# Designing an antibody Fv against a Gracilimonas response regulator

Our target is a response regulator transcription factor from Gracilimonas sp., possibly just one domain of it.

Target sequence: MDLDKLKTLSGREIEVLKLVAAMKTSAEIAESLLLTPKTVENHRGCIAKKLDLKGNNSVLRYAVKYRTEIKNFTIRPK

Starting Fv, numbered sequentially along each chain: VH: QVQLVESGGGVVQPGRSLRLSCAASGFTSSNSDSHWVRQAPGKGLEWVAVMIQVTGFEDYVDSVKGRFTISRDNSKNTLYLQMNRLRAEDTAVYYCARYQRVTRWIGGRPQPPYMAVWGQGTTVTVSS VL: DIQMTQSPSSLSASVGDRVTITCRASQGIDEELGWYQQKPGKAPKRLIYAADKLQSGVPSRFSGSGSGTEFTLTISSVQPEDFVTYYCLQYYDSASTFGGGTKVEIK

This is the structural model for those sequences.
């Protein structure tokens, strides 16, 4: 897991990644974050690009692999 | 009746601290994002901070990062904003705002966010 | 940080006029934009969410349009109570951003 790449994620991207790690669908994430499912899918695409992930369901596979680390990951205010 | 009431505002010198409170009552659900928004005298609205209910994630406007901390006491249904190292430019009316989640998906369509309630605001003045 | 550029900063209109207010985002925000009204001395009130959805209880003379980076609030026939200030807000990112506001004044 590349912590330097994780630090490039936006706040929404961190929220989406955490909820994917909690096994939520894009529709469930959209409901939780008060966004549209289209916007959640766009955030998932941005996560994949920033983390340099490839292939089908790459964000889901990554989130499952590092579930514990993602649950505890925090961006602290400066 | 659904209500948010801010308190804790006042007049303080630069460099000092204040803690704002936002007490919630009458809400049918507590599972929604909580926000602080401020408005300097004669100026526009500025979003300050959010706490995302489902994950506990916090975010802040750049000008307050490292100085302000949002927090929540669910047992008291109260949101807080701890404001440290206050500056003159922090002078504003501070509002809390909270969405009340209304419904779920209907027919596969997302339901819109609902920012149901804003408080009346509490005034913070930072001056020598 | 997503910047919202709202225009005009003020405008003058007569009762019955059509009023149009614009917001531009510094990046694509899909439809994750709201429009707010604020009367003097009061907390803001949401008129429009998801760019074009009318909030319950808001008069139908208010409408919103746009997606991506450019958004418009329209008041089809301005009423006396509408001569107040309006703001857009993006909530695409967790760090939300208001536009600078538009004061609608009576001519």
């Amino acid at each position: 897991m590349d912590l330097d790449k994780l630090k490039t994620l936006s706040g929404r991207e961190i929220e989406v990644l955490k909820l994917v790690a909690a096994m939520k669908t894009s529709a469930e994430i959209a409901e939780s974050l008060l966004l549209t499912p289209k916007t959640v899918e766009n955030h998932r695409g941005c996560i994949a690009k920033k983390l340099d992930l490839k292939g089908n369901n790459s964000v889901l596979r990554y989130a499952v692999k590092y579930r514990t680390e993602i649950k505890n990951f925090t961006i602290r205010p400066k | 009746q659904v209500q948010l009431v801010e308190s804790g505002g006042g007049v303080v010198q630069p460099g000092r601290s204040l803690r704002l409170s936002c007490a919630a009552s009458g809400f049918t659900s507590s599972n929604s994002d909580s926000h602080w928004v401020r408005q300097a005298p004669g100026k526009g609205l500025e979003w300050v901070a959010v706490m995302i209910q489902v994950t506990g994630f916090e975010d802040y406007v750049d000008s307050v990062k490292g100085r302000f901390t949002i927090s929540r006491d669910n047992s008291k249904n109260t949101l807080y904003l701890q404001m440290n190292r206050l500056r003159a430019e922090d002078t504003a009316v501070y509002y809390c705002a909270r969405y009340q989640r209304v419904t779920r998906w209907i027919g596969g369509r997302p339901q819109p966010p609902y920012m149901a309630v804003w408080g009346q605001g509490t005034t913070v003045t930072v001056s020598s | 940080d997503i910047q919202m550029t709202q225009s005009p900063s003020s405008l003058s209109a007569s009762v019955g006029d059509r009023v149009t207010i614009t917001c531009r985002a510094s990046q694509g925000i899909d439809e994750e934009l709201g429009w707010y009204q604020q009367k003097p001395g009061k907390a803001p009130k949401r008129l429009i969410y998801a760019a074009d959805k009318l909030q319950s209880g808001v008069p139908s003379r208010f409408s919103g349009s746009g997606s991506g980076t450019e958004f418009t609030l329209t008041i089809s026939s301005v009423q006396p109570e509408d001569f107040v200030t309006y703001y857009c807000l993006q909530y695409y990112d967790s760090a939300s951003t208001f536009g600078g506001g538009t004061k609608v004044e009576i001519k």

Every structure and every change in binding here is a computational prediction, and none has been observed in an experiment.

## The CDR3 loops and their neighbors

We begin with heavy R104L + light Y91V. Heavy R104, in CDR-H3, has no lasting contact with the target. Light Y91, in CDR-L3, rests against target L35 and hydrogen-bonds through its backbone to target R12.

This variant is predicted to bind about as tightly as the parent sequence, which we keep. The leucine makes no lasting contact either. The valine keeps the backbone bond but loses L35, and neighboring light Y92 loses its backbone bond to R12. Those contacts seem dispensable here.

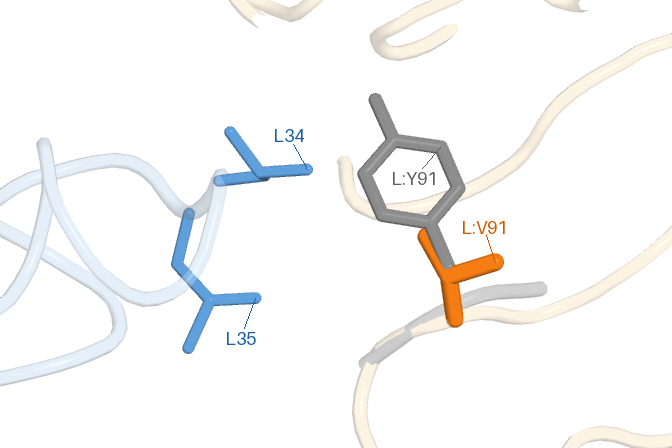
Light Y91V beside target L34 and L35, with the old side chain gray, the new one orange and the target's residues blue. Throughout, dashed lines are the polar contacts of just the one model drawn; the text counts only contacts that most of the models share.

Now take heavy F57R + heavy Y99W + light D93A. Heavy F57, in CDR-H2, lies against target G11, I14 and E15, while heavy Y99 grazes target L34. Light D93 sits against target R12 and hydrogen-bonds to its backbone.

Should the binder carry these mutations, its predicted affinity will fall sharply. No reliable binding pose emerges, so we cannot read off new contacts. Losing a flat aromatic surface or the aspartate's hydrogen bond could each be responsible.

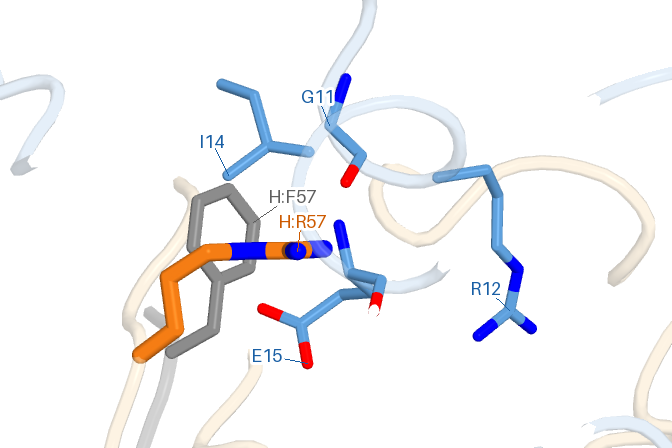
Heavy F57R near target G11, R12, I14 and E15, with the variant laid onto the parent's pose.

Next is light E31Y + light D93Y. Light E31, in CDR-L1, forms a salt bridge with target K38, and light D93 is at target R12.

Our calculations indicate that this pair strongly disfavors complex formation. The placement of the binder is again uncertain. Two acids beside basic target residues have become bulky neutral rings, so both charge and crowding are plausible causes.

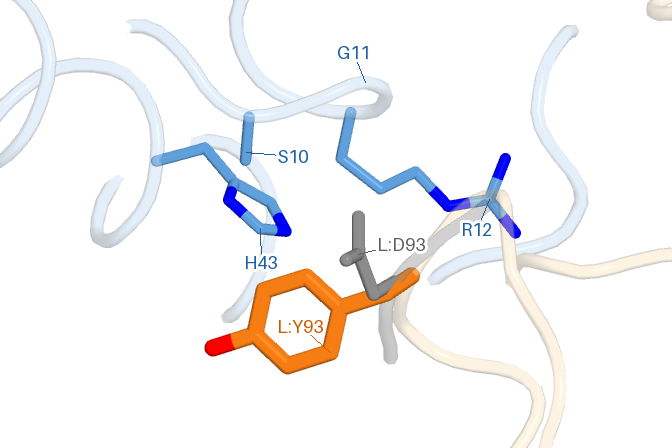
Light D93Y near target S10, G11, R12 and H43, with the variant laid onto the parent's pose.

Consider heavy V54D + light E31N + light D93N. The same two light-chain acids, at target K38 and R12, become amides, and heavy V54, which leans on target S32, becomes an acid.

The variant is predicted to bind far less tightly than the parent sequence, with no dependable pose. Asparagine is about the size of aspartate, so bulk at light 93 is an unlikely explanation this time. The lost charges may matter, as may putting a charge where valine was packed.

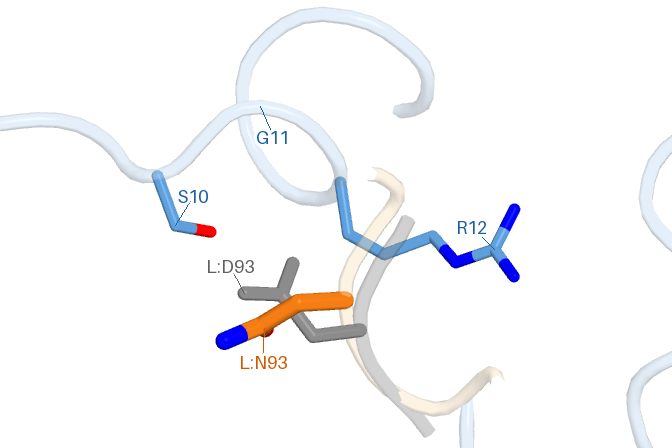
Light D93N beside target S10, G11 and R12.

## Around target E31 and L34

We turn to heavy F57Y + heavy R101Q. Heavy F57 covers target G11, I14 and E15. Heavy R101 lies along target E31 and L34 and hydrogen-bonds to the backbone of that glutamate.

With these mutations, predicted affinity will fall. The tyrosine keeps G11 and E15 but trades I14 for target I75. The glutamine still touches and hydrogen-bonds to target E31 but gives up L34, and light S94 loses contact with target G11. Lost packing may be the cost, though we cannot assign it to one mutation.

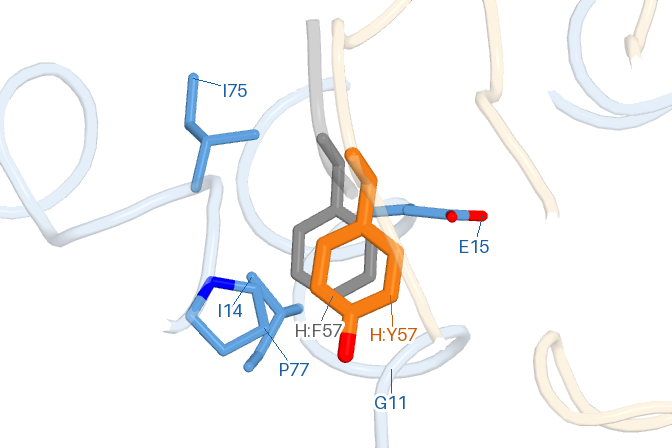
Heavy F57Y among target G11, I14, E15, I75 and P77.

Heavy Y99T + heavy P110L stays within CDR-H3. The tyrosine only brushes target L34, and the proline has no persistent contact.

The calculations indicate that the pair is roughly neutral toward complex formation, so the parent sequence stands. The threonine settles against L34, while the leucine finds no steady partner. Apparently a little more contact with L34 need not bring a gain.

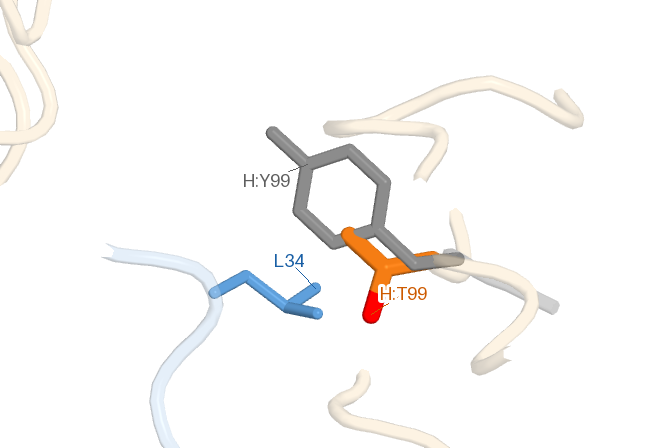
Heavy Y99T next to target L34.

Then comes heavy R101A + heavy R104V + light D30A. Heavy R101 engages target E31 and L34, and heavy R104 has no steady partner. Light D30 touches target T39 and hydrogen-bonds to it and to target N42.

This variant is expected to bind less tightly than the parent sequence. The heavy alanine only skims L34, the light alanine only skims T39 and N42, and the valine stays out of contact. The likely trouble is that hydrogen bonds and packing are removed with nothing to replace them.

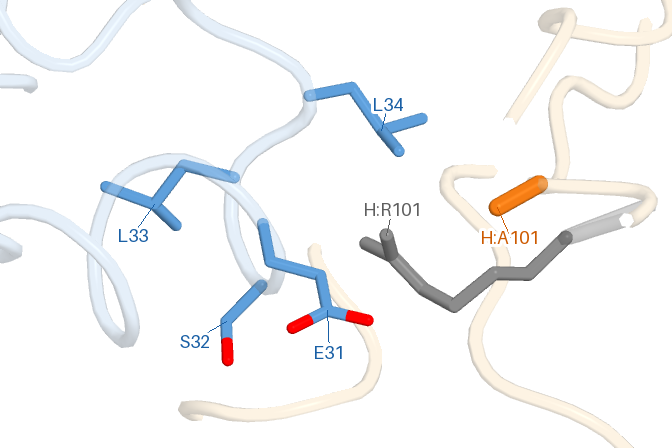
Heavy R101A beside target E31, S32, L33 and L34.

Now we try heavy Y99F + heavy Q100V + heavy R101L + light D30V. Heavy Y99 grazes target L34, and heavy Q100 has no lasting contact. Heavy R101 and light D30 make the hydrogen bonds we just saw, to target E31 and to target T39 and N42.

If the binder carries all four, its predicted affinity will rise, and this becomes our parent sequence. Heavy F99 and V100 brush L34, heavy L101 rests on target E31, and light V30 fits against target K38, T39 and N42. Light E31 exchanges its K38 salt bridge for a hydrogen bond to target T36, light Y92 gains one to N42, and heavy F57 loses target I14.

The comparison with the alanines suggests that the original hydrogen bonds can go if the replacements are large enough to pack. The credit, however, belongs to the whole set.

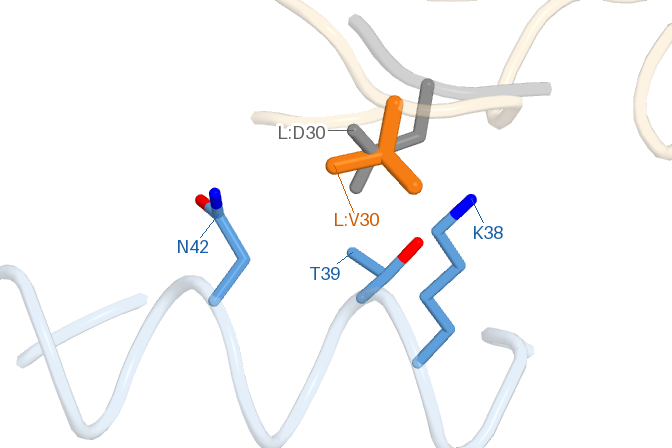
Light D30V against target K38, T39 and N42.

## The CDR1 loops and their neighbors

Our next variant is heavy N31K + heavy V100E + light E31D. Heavy N31 only just reaches target E31 and S32, and heavy V100 grazes target L34. Light E31 now touches and hydrogen-bonds to target T36.

Our calculations indicate that these mutations favor complex formation, and we carry them forward. Heavy K31 forms a salt bridge with target E31. The shorter light D31 hydrogen-bonds to both T36 and target T39. Heavy E100 remains marginal, while heavy D33 comes to rest on L34. The new charge pair and a better fit to the threonine hydroxyls are both plausible contributors.

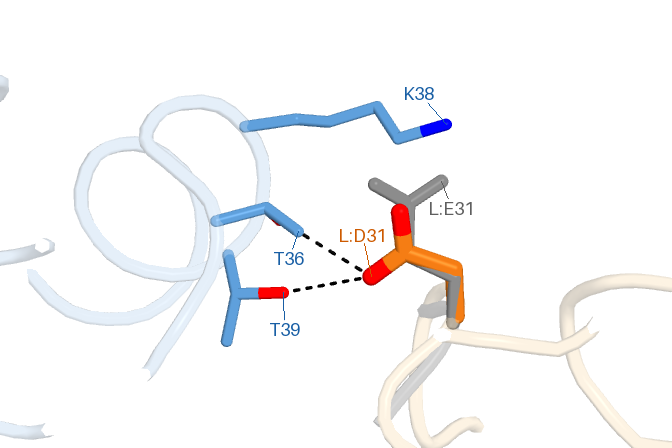
Light E31D near target T36, K38 and T39.

What about heavy D33W + light E32I? Heavy D33 sits on target L34. Light E32 lies against target L35 and T39, and hydrogen-bonds to T39 and to both the side chain and backbone of target T36.

The variant is predicted to bind much less tightly than the parent sequence, and no convincing pose is found. An isoleucine side chain cannot accept hydrogen bonds, so the glutamate's network is presumably lost. Tryptophan may also be too large for the space beside L34.

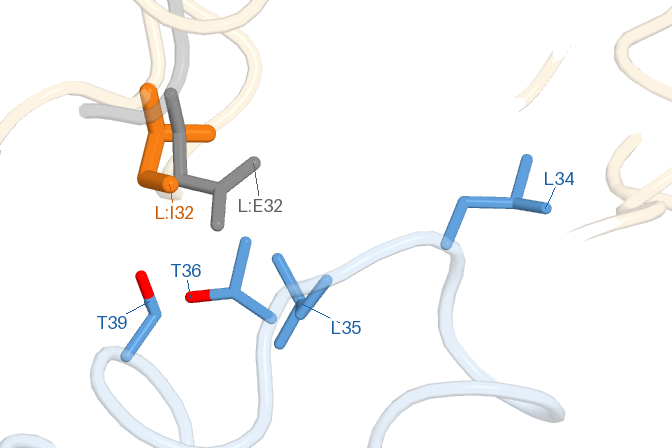
Light E32I beside target L34, L35, T36 and T39.

We move to heavy D33S + heavy P112K. The aspartate is again the one on target L34, and the proline, in CDR-H3, has no steady contact.

Should the binder carry this pair, its predicted affinity will rise, so it becomes the parent sequence. The serine only brushes L34, but heavy K112 forms a salt bridge with target E31. That glutamate now has a lysine from both CDR-H1 and CDR-H3, which probably helps, although the serine's share is unknown.

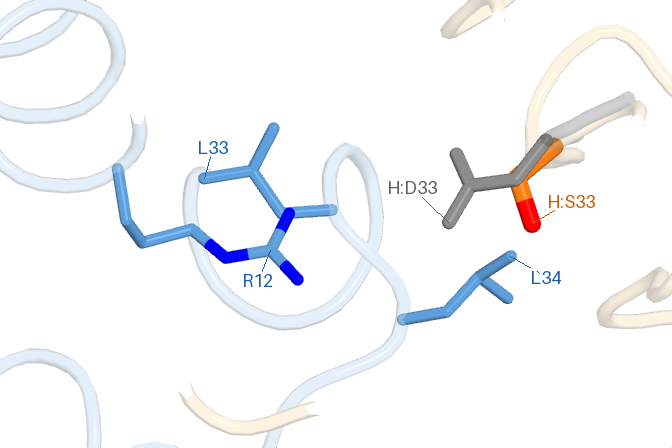
Heavy D33S near target R12, L33 and L34.

## CDR-L3 and its heavy-chain neighbors

Here is heavy K31V + heavy D59W + light D93W. Heavy K31 pairs with target E31, and heavy D59 grazes target P77. In this parent, light D93 hydrogen-bonds to target R12 through its own backbone.

The calculations indicate that this set strongly disfavors complex formation, leaving no trustworthy pose. Valine cannot make the salt bridge, and two small acids become tryptophans. Any of those changes could explain the loss.

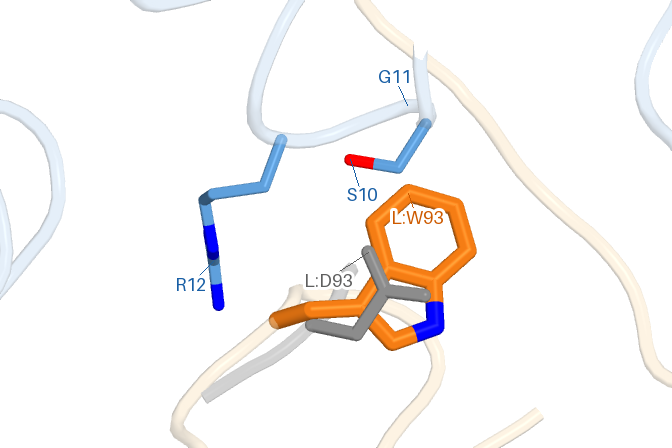
Light D93W near target S10, G11 and R12, with the variant laid onto the parent's pose.

Next comes heavy V54F + light Y92R. Heavy V54 rests on target S32. Light Y92 lies against target T39, N42 and H43, hydrogen-bonds to N42, and uses its backbone to bond to target R12 and H43.

This variant is predicted to bind far more weakly than the parent sequence, and its pose is unresolved. A flexible, charged arginine may be a poor substitute for the ring across that surface, and phenylalanine may crowd S32.

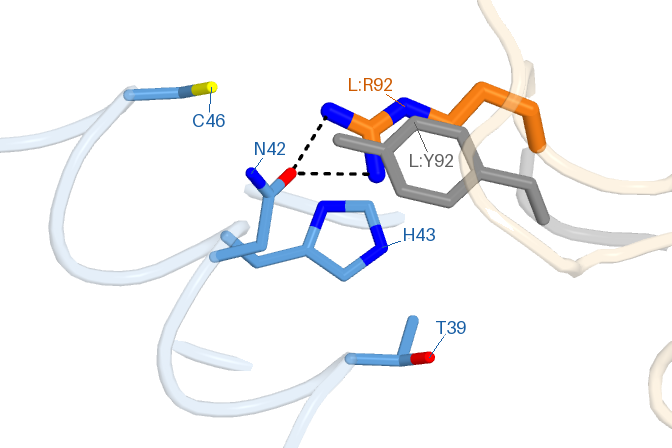
Light Y92R beside target T39, N42, H43 and C46.

Now consider heavy S33E + heavy L101A + light Y91K + light D93N. Heavy S33 brushes target L34, and heavy L101 rests on target E31. Light Y91 touches target L35, and both light residues make backbone hydrogen bonds to target R12.

With these four, predicted affinity will fall, despite several new contacts. Heavy E33 forms a salt bridge with R12, and heavy A101 touches target E31 and L34. Heavy I52, T55 and W105 gain contacts with target L33, E15 and T36, respectively. Light K91 bonds to the backbone of L34 but brings its positive charge close to R12. Light N93 hardly reaches R12, and heavy K112 loses its salt bridge. The repulsion and the lost bonds may outweigh the additions.

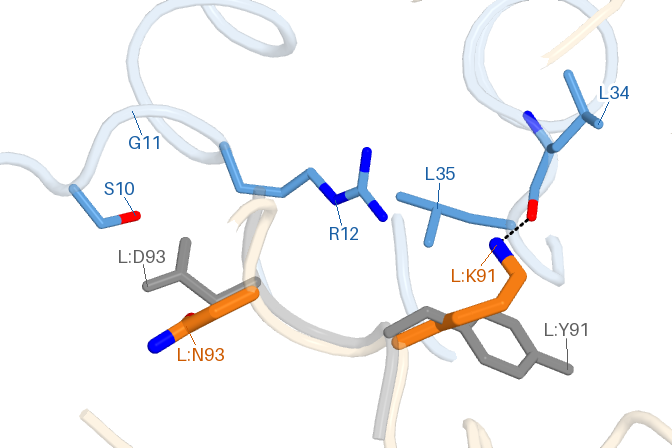
Light Y91K + light D93N near target S10, G11, R12, L34 and L35.

Take heavy D59N + heavy K112N + light Y91T + light Y92R. Heavy D59 grazes target P77, and heavy K112 pairs with target E31. The light tyrosines lie on target L35 and on target T39, N42 and H43, respectively.

Our calculations indicate that this combination strongly disfavors complex formation. Heavy N59 just reaches target R76, heavy N112 has no steady contact, and light T91 loses L35. Light R92 hydrogen-bonds to N42 and H43 but no longer packs against T39 or N42. Both light residues keep their backbone bonds to target R12, so the missing packing and salt bridge are the likelier causes.

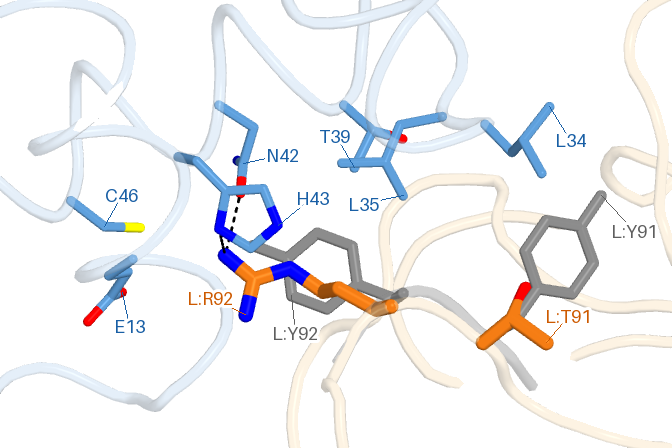
Light Y92R + light Y91T among target E13, L34, L35, T39, N42, H43 and C46.

We come to heavy T55I + light D93S + light S94T. Heavy T55 rests on target L19, light D93 has its backbone bond to target R12, and light S94 skims target G11, R12 and E15.

The variant is predicted to bind much less tightly than the parent sequence, with no reliable pose. The old contacts do not readily explain so large a loss from such modest changes. Still, every variant that replaces light D93 fares worse, although none changes it alone.

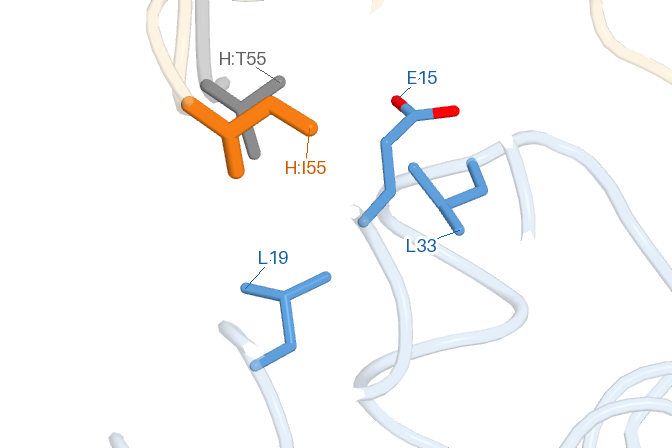
Heavy T55I near target E15, L19 and L33, with the variant laid onto the parent's pose.

## The interface as a whole

The best design is the one completed by heavy D33S + heavy P112K. Relative to the start, it carries heavy N31K + D33S + Y99F + Q100E + R101L + P112K and light D30V + E31D. It is predicted to bind far more tightly than the starting Fv, with a confidently modelled interface.

Final sequence: VH: QVQLVESGGGVVQPGRSLRLSCAASGFTSSKSSSHWVRQAPGKGLEWVAVMIQVTGFEDYVDSVKGRFTISRDNSKNTLYLQMNRLRAEDTAVYYCARFELVTRWIGGRPQKPYMAVWGQGTTVTVSS VL: DIQMTQSPSSLSASVGDRVTITCRASQGIVDELGWYQQKPGKAPKRLIYAADKLQSGVPSRFSGSGSGTEFTLTISSVQPEDFVTYYCLQYYDSASTFGGGTKVEIK

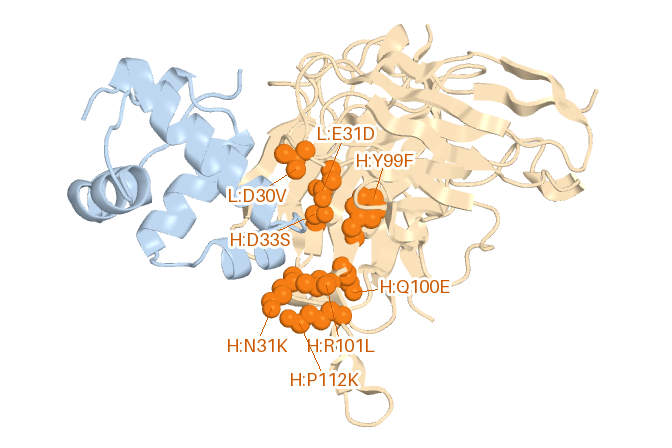
The whole final complex, with the target pale blue, the binder pale orange and the side chains that differ from the start as orange spheres.

So what does this target want? Around target E31, the predictions favor lysines at heavy 31 and 112, with leucine packing alongside at heavy 101. Around target T36, T39 and N42, they favor acidic hydrogen-bond acceptors at light 31 and 32, a valine at light 30 and the tyrosine ring at light 92. At target R12, they favor backbone hydrogen bonds from light 91 to 93, with aspartate retained at 93. Heavy V54, T55, F57 and Y114 supply packing against target S32, L19, G11 and E15, and L34, respectively, and framework heavy K65 touches target P77.

The predictions argue against replacing light D93 or E32, against arginine at light 92 or lysine at light 91, and against bulky rings at heavy 33 and 54. They also disfavor trimming contact residues to alanine. Because every variant combines mutations, these preferences are inferences from groups of changes.